# Designing a nanobody against a DUF3343 protein

The target is a DUF3343 domain-containing protein from Clostridia.

Target sequence: MSIRYNLYITFPSIHDVLAMEKALKSVRDTSIRFEIVPTPQSLTKSCSSCIKTDEQNKGAILEIARKTHIPVTGVYLMEDKFS

Starting nanobody, numbered sequentially along the chain: QVQLQESGGGLVQPGGSLRLSCAASGSVSRIAIMGWYRQAPGKQRELVAAINSRGNPDYADSVKGRFTISRDNAKNTVYLQMNSLKPEDTAVYYCTAILRRRADHYWGQGTQVTVSS

A model of the two together, with the target as the first chain:
Amino acid sequence: MSIRYNLYITFPSIHDVLAMEKALKSVRDTSIRFEIVPTPQSLTKSCSSCIKTDEQNKGAILEIARKTHIPVTGVYLMEDKFS
Amino acid sequence: QVQLQESGGGLVQPGGSLRLSCAASGSVSRIAIMGWYRQAPGKQRELVAAINSRGNPDYADSVKGRFTISRDNAKNTVYLQMNSLKPEDTAVYYCTAILRRRADHYWGQGTQVTVSS
Repeated sequence: MSIRYNLYITFPSIHDVLAMEKALKSVRDTSIRFEIVPTPQSLTKSCSSCIKTDEQNKGAILEIARKTHIPVTGVYLMEDKFS
Repeated sequence: QVQLQESGGGLVQPGGSLRLSCAASGSVSRIAIMGWYRQAPGKQRELVAAINSRGNPDYADSVKGRFTISRDNAKNTVYLQMNSLKPEDTAVYYCTAILRRRADHYWGQGTQVTVSS
């Protein structure tokens, strides 16, 4: 059984999600893989879309958001399980 | 691998309405966001409206309350209903699709919207 944790990063608006996407693409680090997904209904209401990535990328992503002045409304760690 | 086909642009008087359509084909199941950007002469391209795979819309402040984005999942088509049009809305409107992974962007060819007396 493989347990995988996903990090969900939420933003105030779609403009911020797209700005973060652009910033992440500019880094060209092959260890930073991410997806744009609808914000899970169990999370707080921010922009209806958010960024999903591996937990190991938390530090790098938050540093990029800080340097580029992209506001973050929340950071959530959620466990994925597959049967 | 996504192809976008726009339609619905034209010339309209201030206060009028237009409805833009954008049909997506190809790898449509991988699309995270579809939306519309616009570019007026001498200005940078700006986001107008976007809609995610769950159907949740997002709007630029300048169009809130006047424009409505919607989607027909069966036809893989998004619509932009533009009401109460102003001369400032004059631009080429581009349909865009952004994939879930790697966030690859695909663009339509653009459709002209002109709001003039």

All structures and binding effects here are computed predictions, not laboratory measurements.

## CDR2 and target Ser48

The first trial is D58E, and predicted affinity for the target is about the same. In the binder's CDR2, Asp58 rests against target Ile14 and hydrogen-bonds to target Ser48. The longer glutamate keeps the charge and both contacts, and also reaches the Ser48 backbone. That extra bond brings no clear benefit, so Asp58 stays.

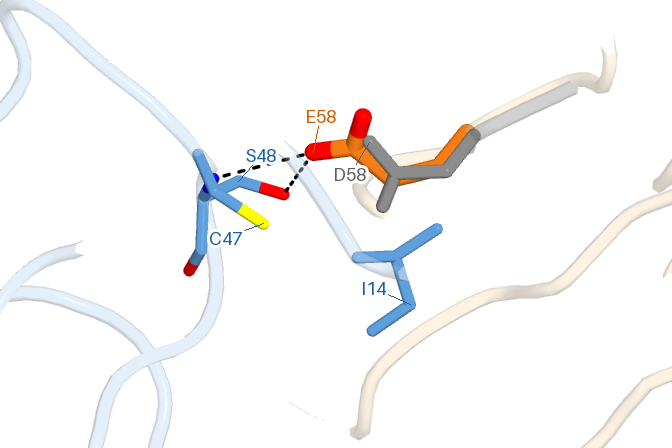
D58E beside target Ile14, Cys47 and Ser48, with the old side chain gray, the new one orange and target residues blue. In every panel, a dashed line is a polar contact in that particular model; the description keeps to bonds found in a majority of the models.

## Around target Glu21 and Ile36

H105N is predicted to impair binding severely. His105, in CDR3, both lies against target Glu21 and hydrogen-bonds to it. Asparagine bonds to target Glu21 and Lys25 but loses the packing. The binder shifts, and its Ala103 no longer rests on target Glu21 and Phe34, suggesting that hydrogen bonds alone cannot replace the ring.

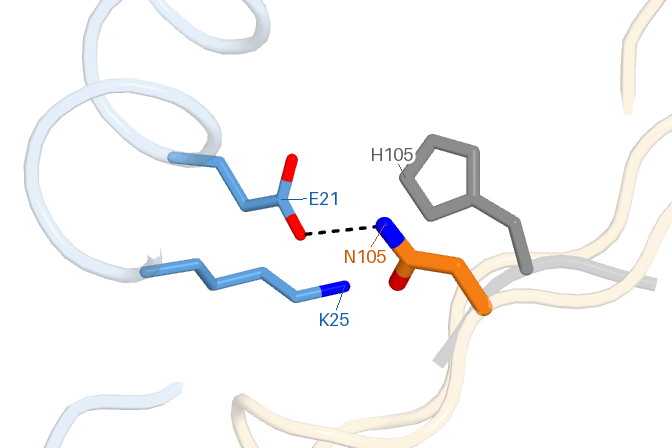
H105N beside target Glu21 and Lys25.

R100Y makes the binder inferior to the best design so far in predicted binding. In CDR3, Arg100 lies along target Glu35 and Val37, forms a salt bridge with Glu35 and shares a backbone hydrogen bond with target Ile36. Tyrosine touches target Val37 and Pro38 but makes neither polar link, and binder Ala32 loses contact with Ile36. The bulky ring may fit this strand poorly.

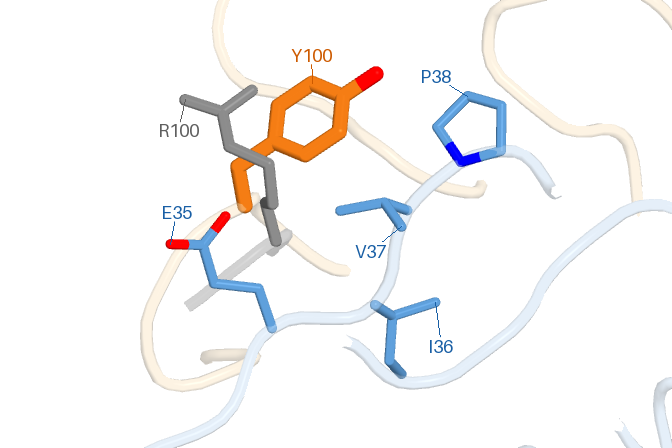
R100Y beside target Glu35, Ile36, Val37 and Pro38.

With I33D, modelled binding appears greatly diminished. Ile33, in CDR1, makes a hydrophobic contact with target Ile36. The variant has no reliable bound structure to inspect, but burying a charge against a nonpolar side chain is probably costly.

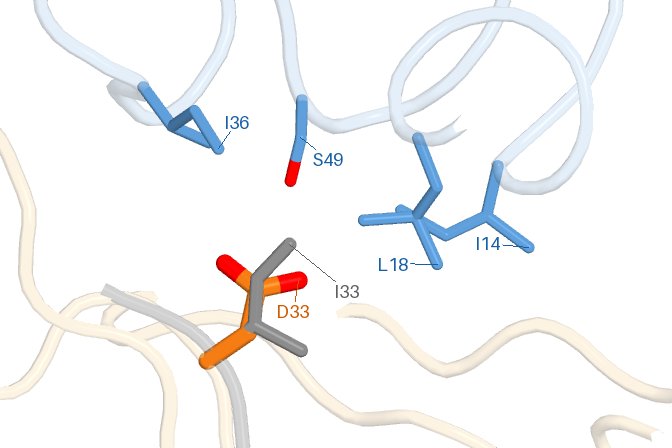
D33 of the I33D variant laid onto the earlier pose, beside target Ile14, Leu18, Ile36 and Ser49.

In this binder, H105R sharply reduces predicted binding. Arginine could in principle pair with target Glu21, the histidine's partner, yet the variant cannot be placed on the target with confidence. A complementary charge seems no substitute for the compact ring.

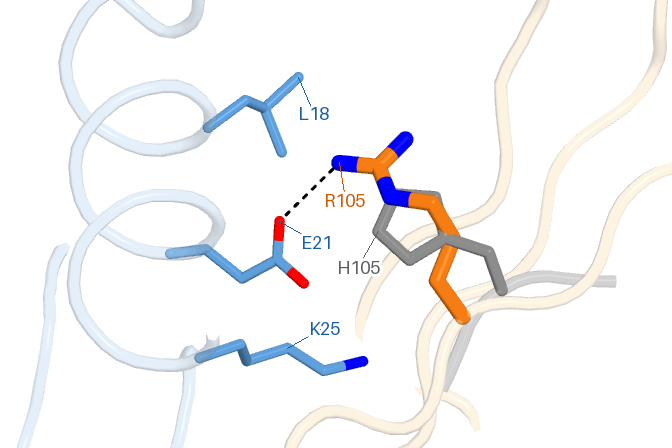
H105R beside target Leu18, Glu21 and Lys25.

## CDR2 and target Ser49

For N52S, computed affinity falls relative to the best design so far. Binder Asn52 hydrogen-bonds to target Ser49 and the backbone of target Ser48, whereas the shorter serine bonds only to Ser48. Some contacts form elsewhere, but binder Arg100 loses its salt bridge. Asparagine's reach to Ser49 may be what matters.

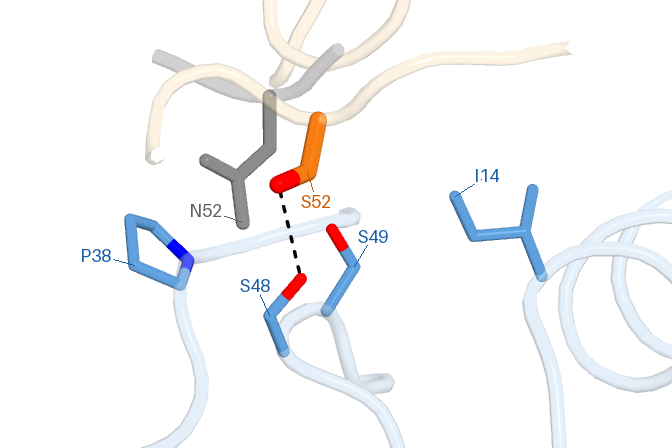
N52S beside target Ile14, Pro38, Ser48 and Ser49.

## CDR3 and the target's charged residues

Next is R102D, and predicted affinity improves. Binder Arg102 only grazes target Lys25 and Phe34. Aspartate reverses the charge and forms a salt bridge with target Arg33, so an acid probably suits this positively charged neighborhood better. R102D is carried forward into the best design so far.

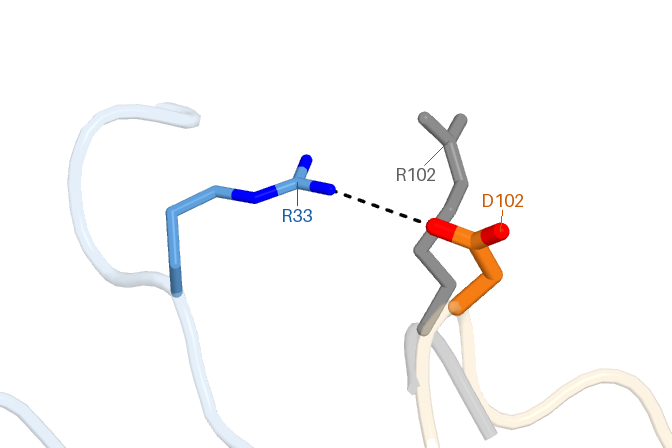
R102D beside target Arg33.

H105T appears to weaken modelled binding greatly. The short threonine scarcely reaches target Glu21 and Lys25, giving up both the histidine's hydrogen bond and its packing. The binder shifts and its Asp102 parts from target Arg33, which suggests that His105 helps position the rest of CDR3.

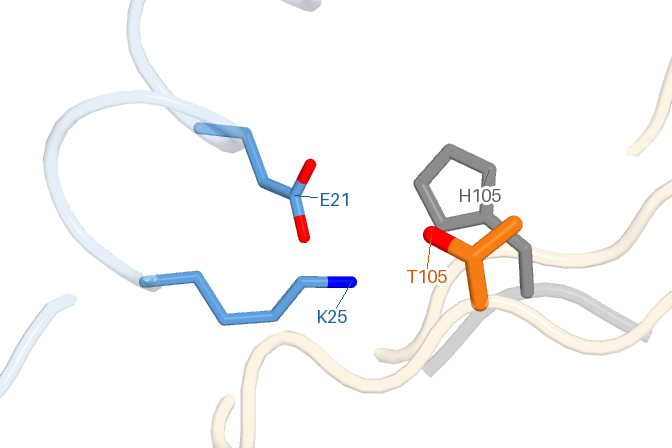
H105T beside target Glu21 and Lys25.

R100V is expected to make a weaker binder than the best design so far. Valine keeps the packing against target Glu35 and the backbone bond to target Ile36, and it removes a positive charge near target Lys52. However, both binder position 100 and its neighbor Arg101 lose their salt bridges to Glu35. New contacts elsewhere apparently do not compensate.

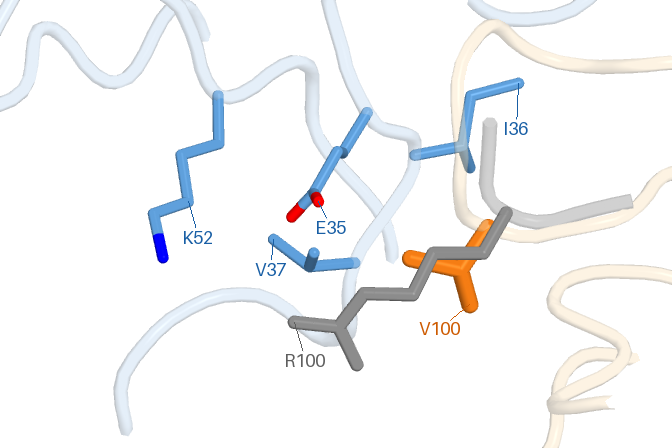
R100V beside target Glu35, Ile36, Val37 and Lys52.

With R100L, predicted binding is diminished. Leucine also keeps the packing against target Glu35 and the backbone bond to target Ile36, while binder Arg101 now sits near the like charge of target Arg33. The swap seems to surrender a salt bridge without finding new packing in return.

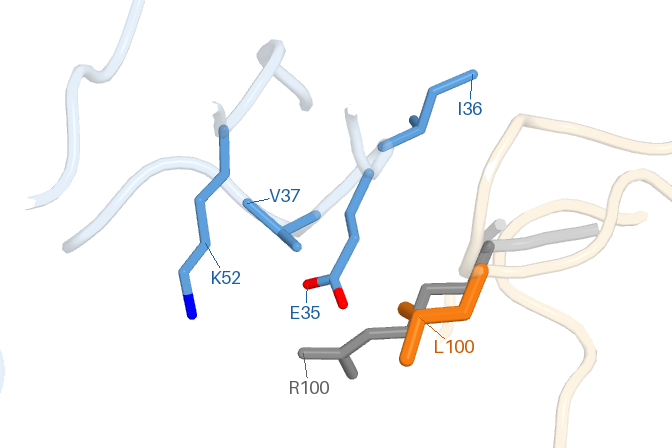
R100L beside target Glu35, Ile36, Val37 and Lys52.

## The nonpolar surface at target Leu18, Ile36 and Pro38

S53G reduces this binder's computed affinity. Ser53, in CDR2, only brushes target Pro38, and glycine makes no lasting contact. So small a change in contacts does not explain the result, though glycine may loosen the loop.

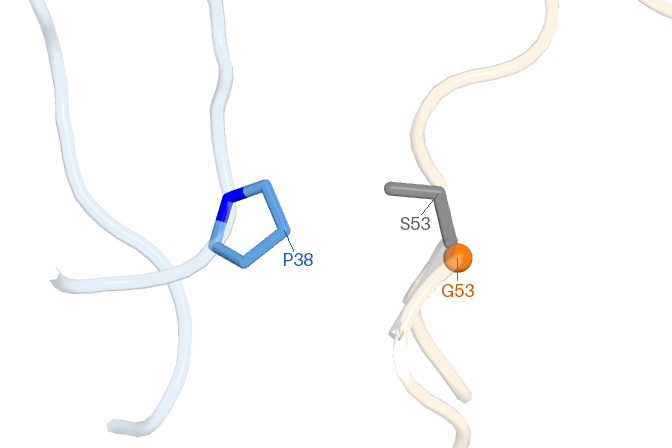
S53G beside target Pro38.

For I33S, predicted affinity drops far below that of the best design so far. Binder Ile33 leans on target Ile36, and with serine no dependable binding arrangement emerges. Since neutral serine and charged aspartate both fare badly, the loss of hydrophobic bulk is the likely common cause.

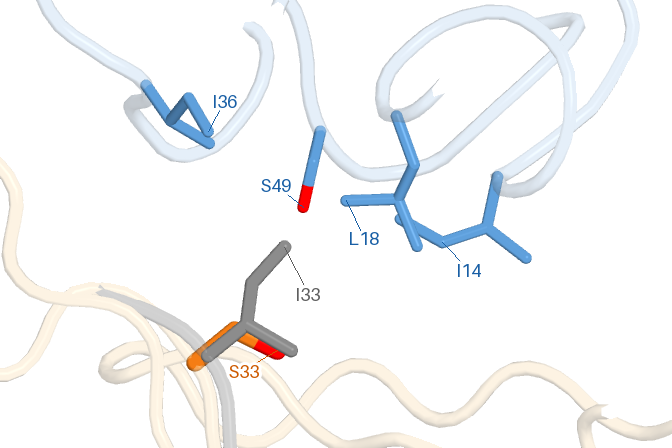
I33S laid onto the earlier pose, beside target Ile14, Leu18, Ile36 and Ser49.

The next swap is I98T, and predicted affinity worsens greatly. Ile98, in CDR3, sits against Leu18 on a target helix. Threonine is similarly branched but smaller and more polar, so it probably covers the leucine less well. The variant's placement is too uncertain to confirm this.

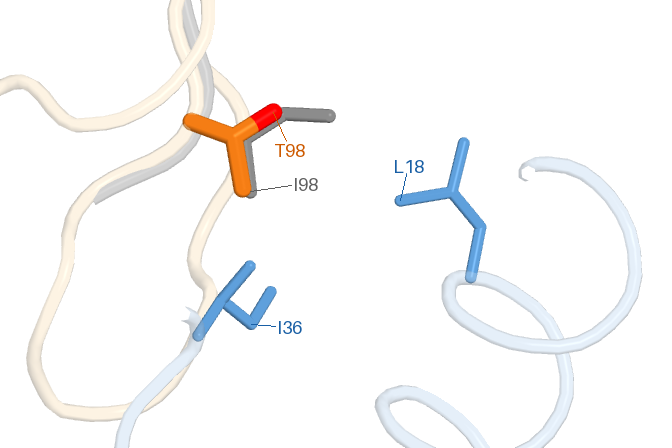
I98T laid onto the earlier pose, beside target Leu18 and Ile36.

A32L is predicted to impair binding heavily. Ala32, in CDR1, fits against target Ile36, and the leucine variant yields no trustworthy complex. There may simply be no room for a larger side chain, even a nonpolar one.

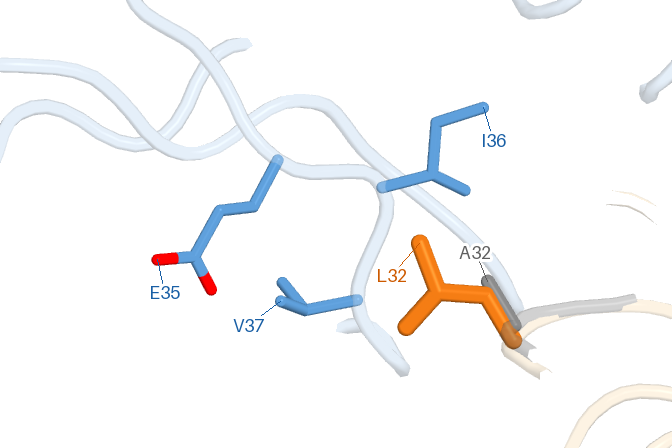
A32L laid onto the earlier pose, beside target Glu35, Ile36 and Val37.

In modelled binding, R100F leaves the binder inferior to the best design so far. Phenylalanine preserves the backbone bond to target Ile36 and touches target Val37, but abandons both the salt bridge and the packing with target Glu35. As with tyrosine, a ring against Val37 seems an inadequate exchange.

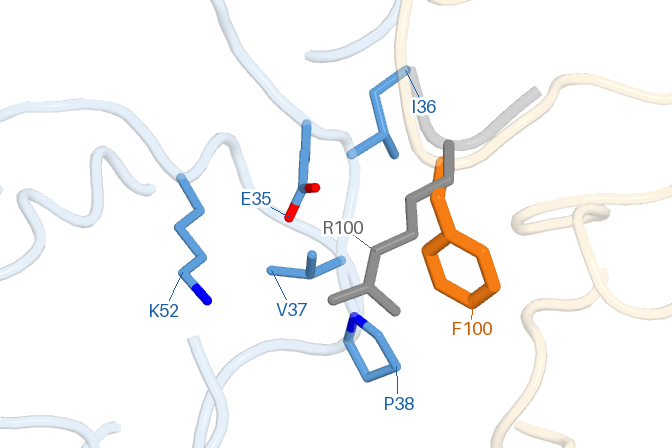
R100F beside target Glu35, Ile36, Val37, Pro38 and Lys52.

With R100M, predicted binding is enhanced. Methionine gives up the salt bridge to target Glu35, removes the charge near target Lys52 and keeps the backbone bond to target Ile36. Unlike the other replacements, it nestles against Ile36 itself as well as target Pro38. Binder Ile33 gains contact with target Ile14 and Leu18, and framework Leu47 with Leu18, although CDR2 loses contacts with target Ser48.

A flexible, unbranched chain plausibly reaches nonpolar surface that branched and aromatic ones miss. R100M joins R102D in the best design so far.

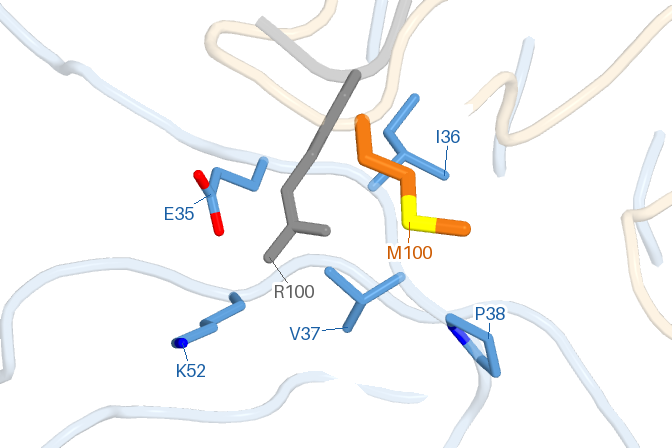
R100M beside target Glu35, Ile36, Val37, Pro38 and Lys52.

## Loop positions near target Arg33 and Ile14

In this binder, D102G leaves predicted binding essentially unaltered. Glycine loses the salt bridge to target Arg33 and only skims target Phe34 and Glu35. The bridge thus seems dispensable here, and the earlier gain may owe as much to removing arginine as to adding an acid. The binder keeps Asp102.

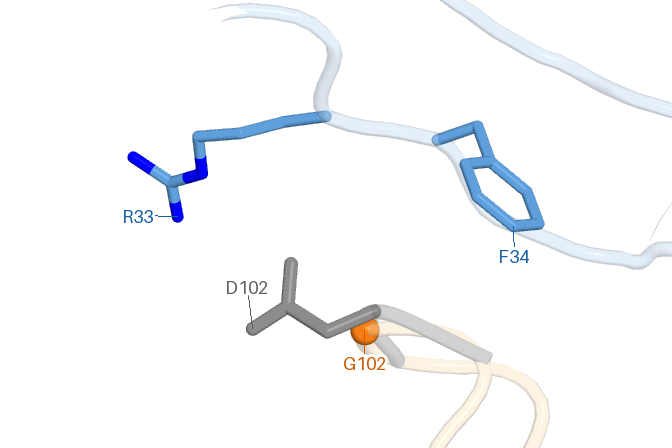
D102G beside target Arg33 and Phe34.

For P57K, computed affinity decreases steeply relative to the best design so far. Both proline and lysine make only glancing contact with target Ile14. Elsewhere some contacts form, but binder Asp58 comes away from Ile14, and binder Ile98 from target Glu21 and Ile36. The effect may be indirect, with the rigid proline holding CDR2 in shape.

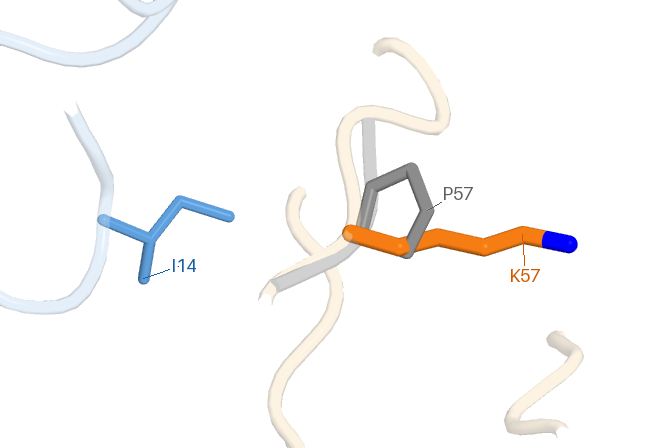
P57K beside target Ile14.

## The whole interface

The best design overall is R100M/R102D, which is predicted to bind far better than the start and has a confidently modelled interface.

Final sequence: QVQLQESGGGLVQPGGSLRLSCAASGSVSRIAIMGWYRQAPGKQRELVAAINSRGNPDYADSVKGRFTISRDNAKNTVYLQMNSLKPEDTAVYYCTAILMRDADHYWGQGTQVTVSS

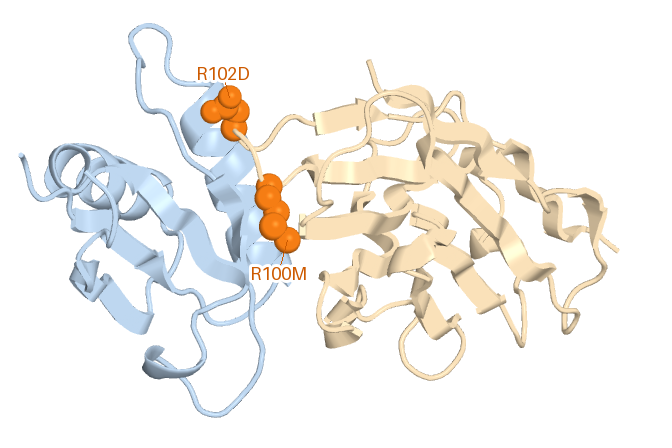
The final complex, with the target pale blue, the binder pale orange and the R100M/R102D side chains as orange spheres.

The predictions favor a closely fitted hydrophobic center over target Ile14, Leu18, Ile36 and Pro38. On the binder, that means a small Ala32, nonpolar bulk at Ile33 and Ile98, and a flexible Met100 whose backbone pairs with the target strand. Around this center, they favor binder His105 against target Glu21 and binder Asn52 reaching target Ser49, with Ser53 and Pro57 retained, perhaps for the shape of CDR2.

Binder position 58 accepts either acid, and position 102 accepts aspartate or glycine. The choices to avoid in the binder are arginine at 102, small polar residues at 33 or 98, added bulk at 32, branched or aromatic side chains at 100, and replacing His105 on the strength of charge or hydrogen bonding alone.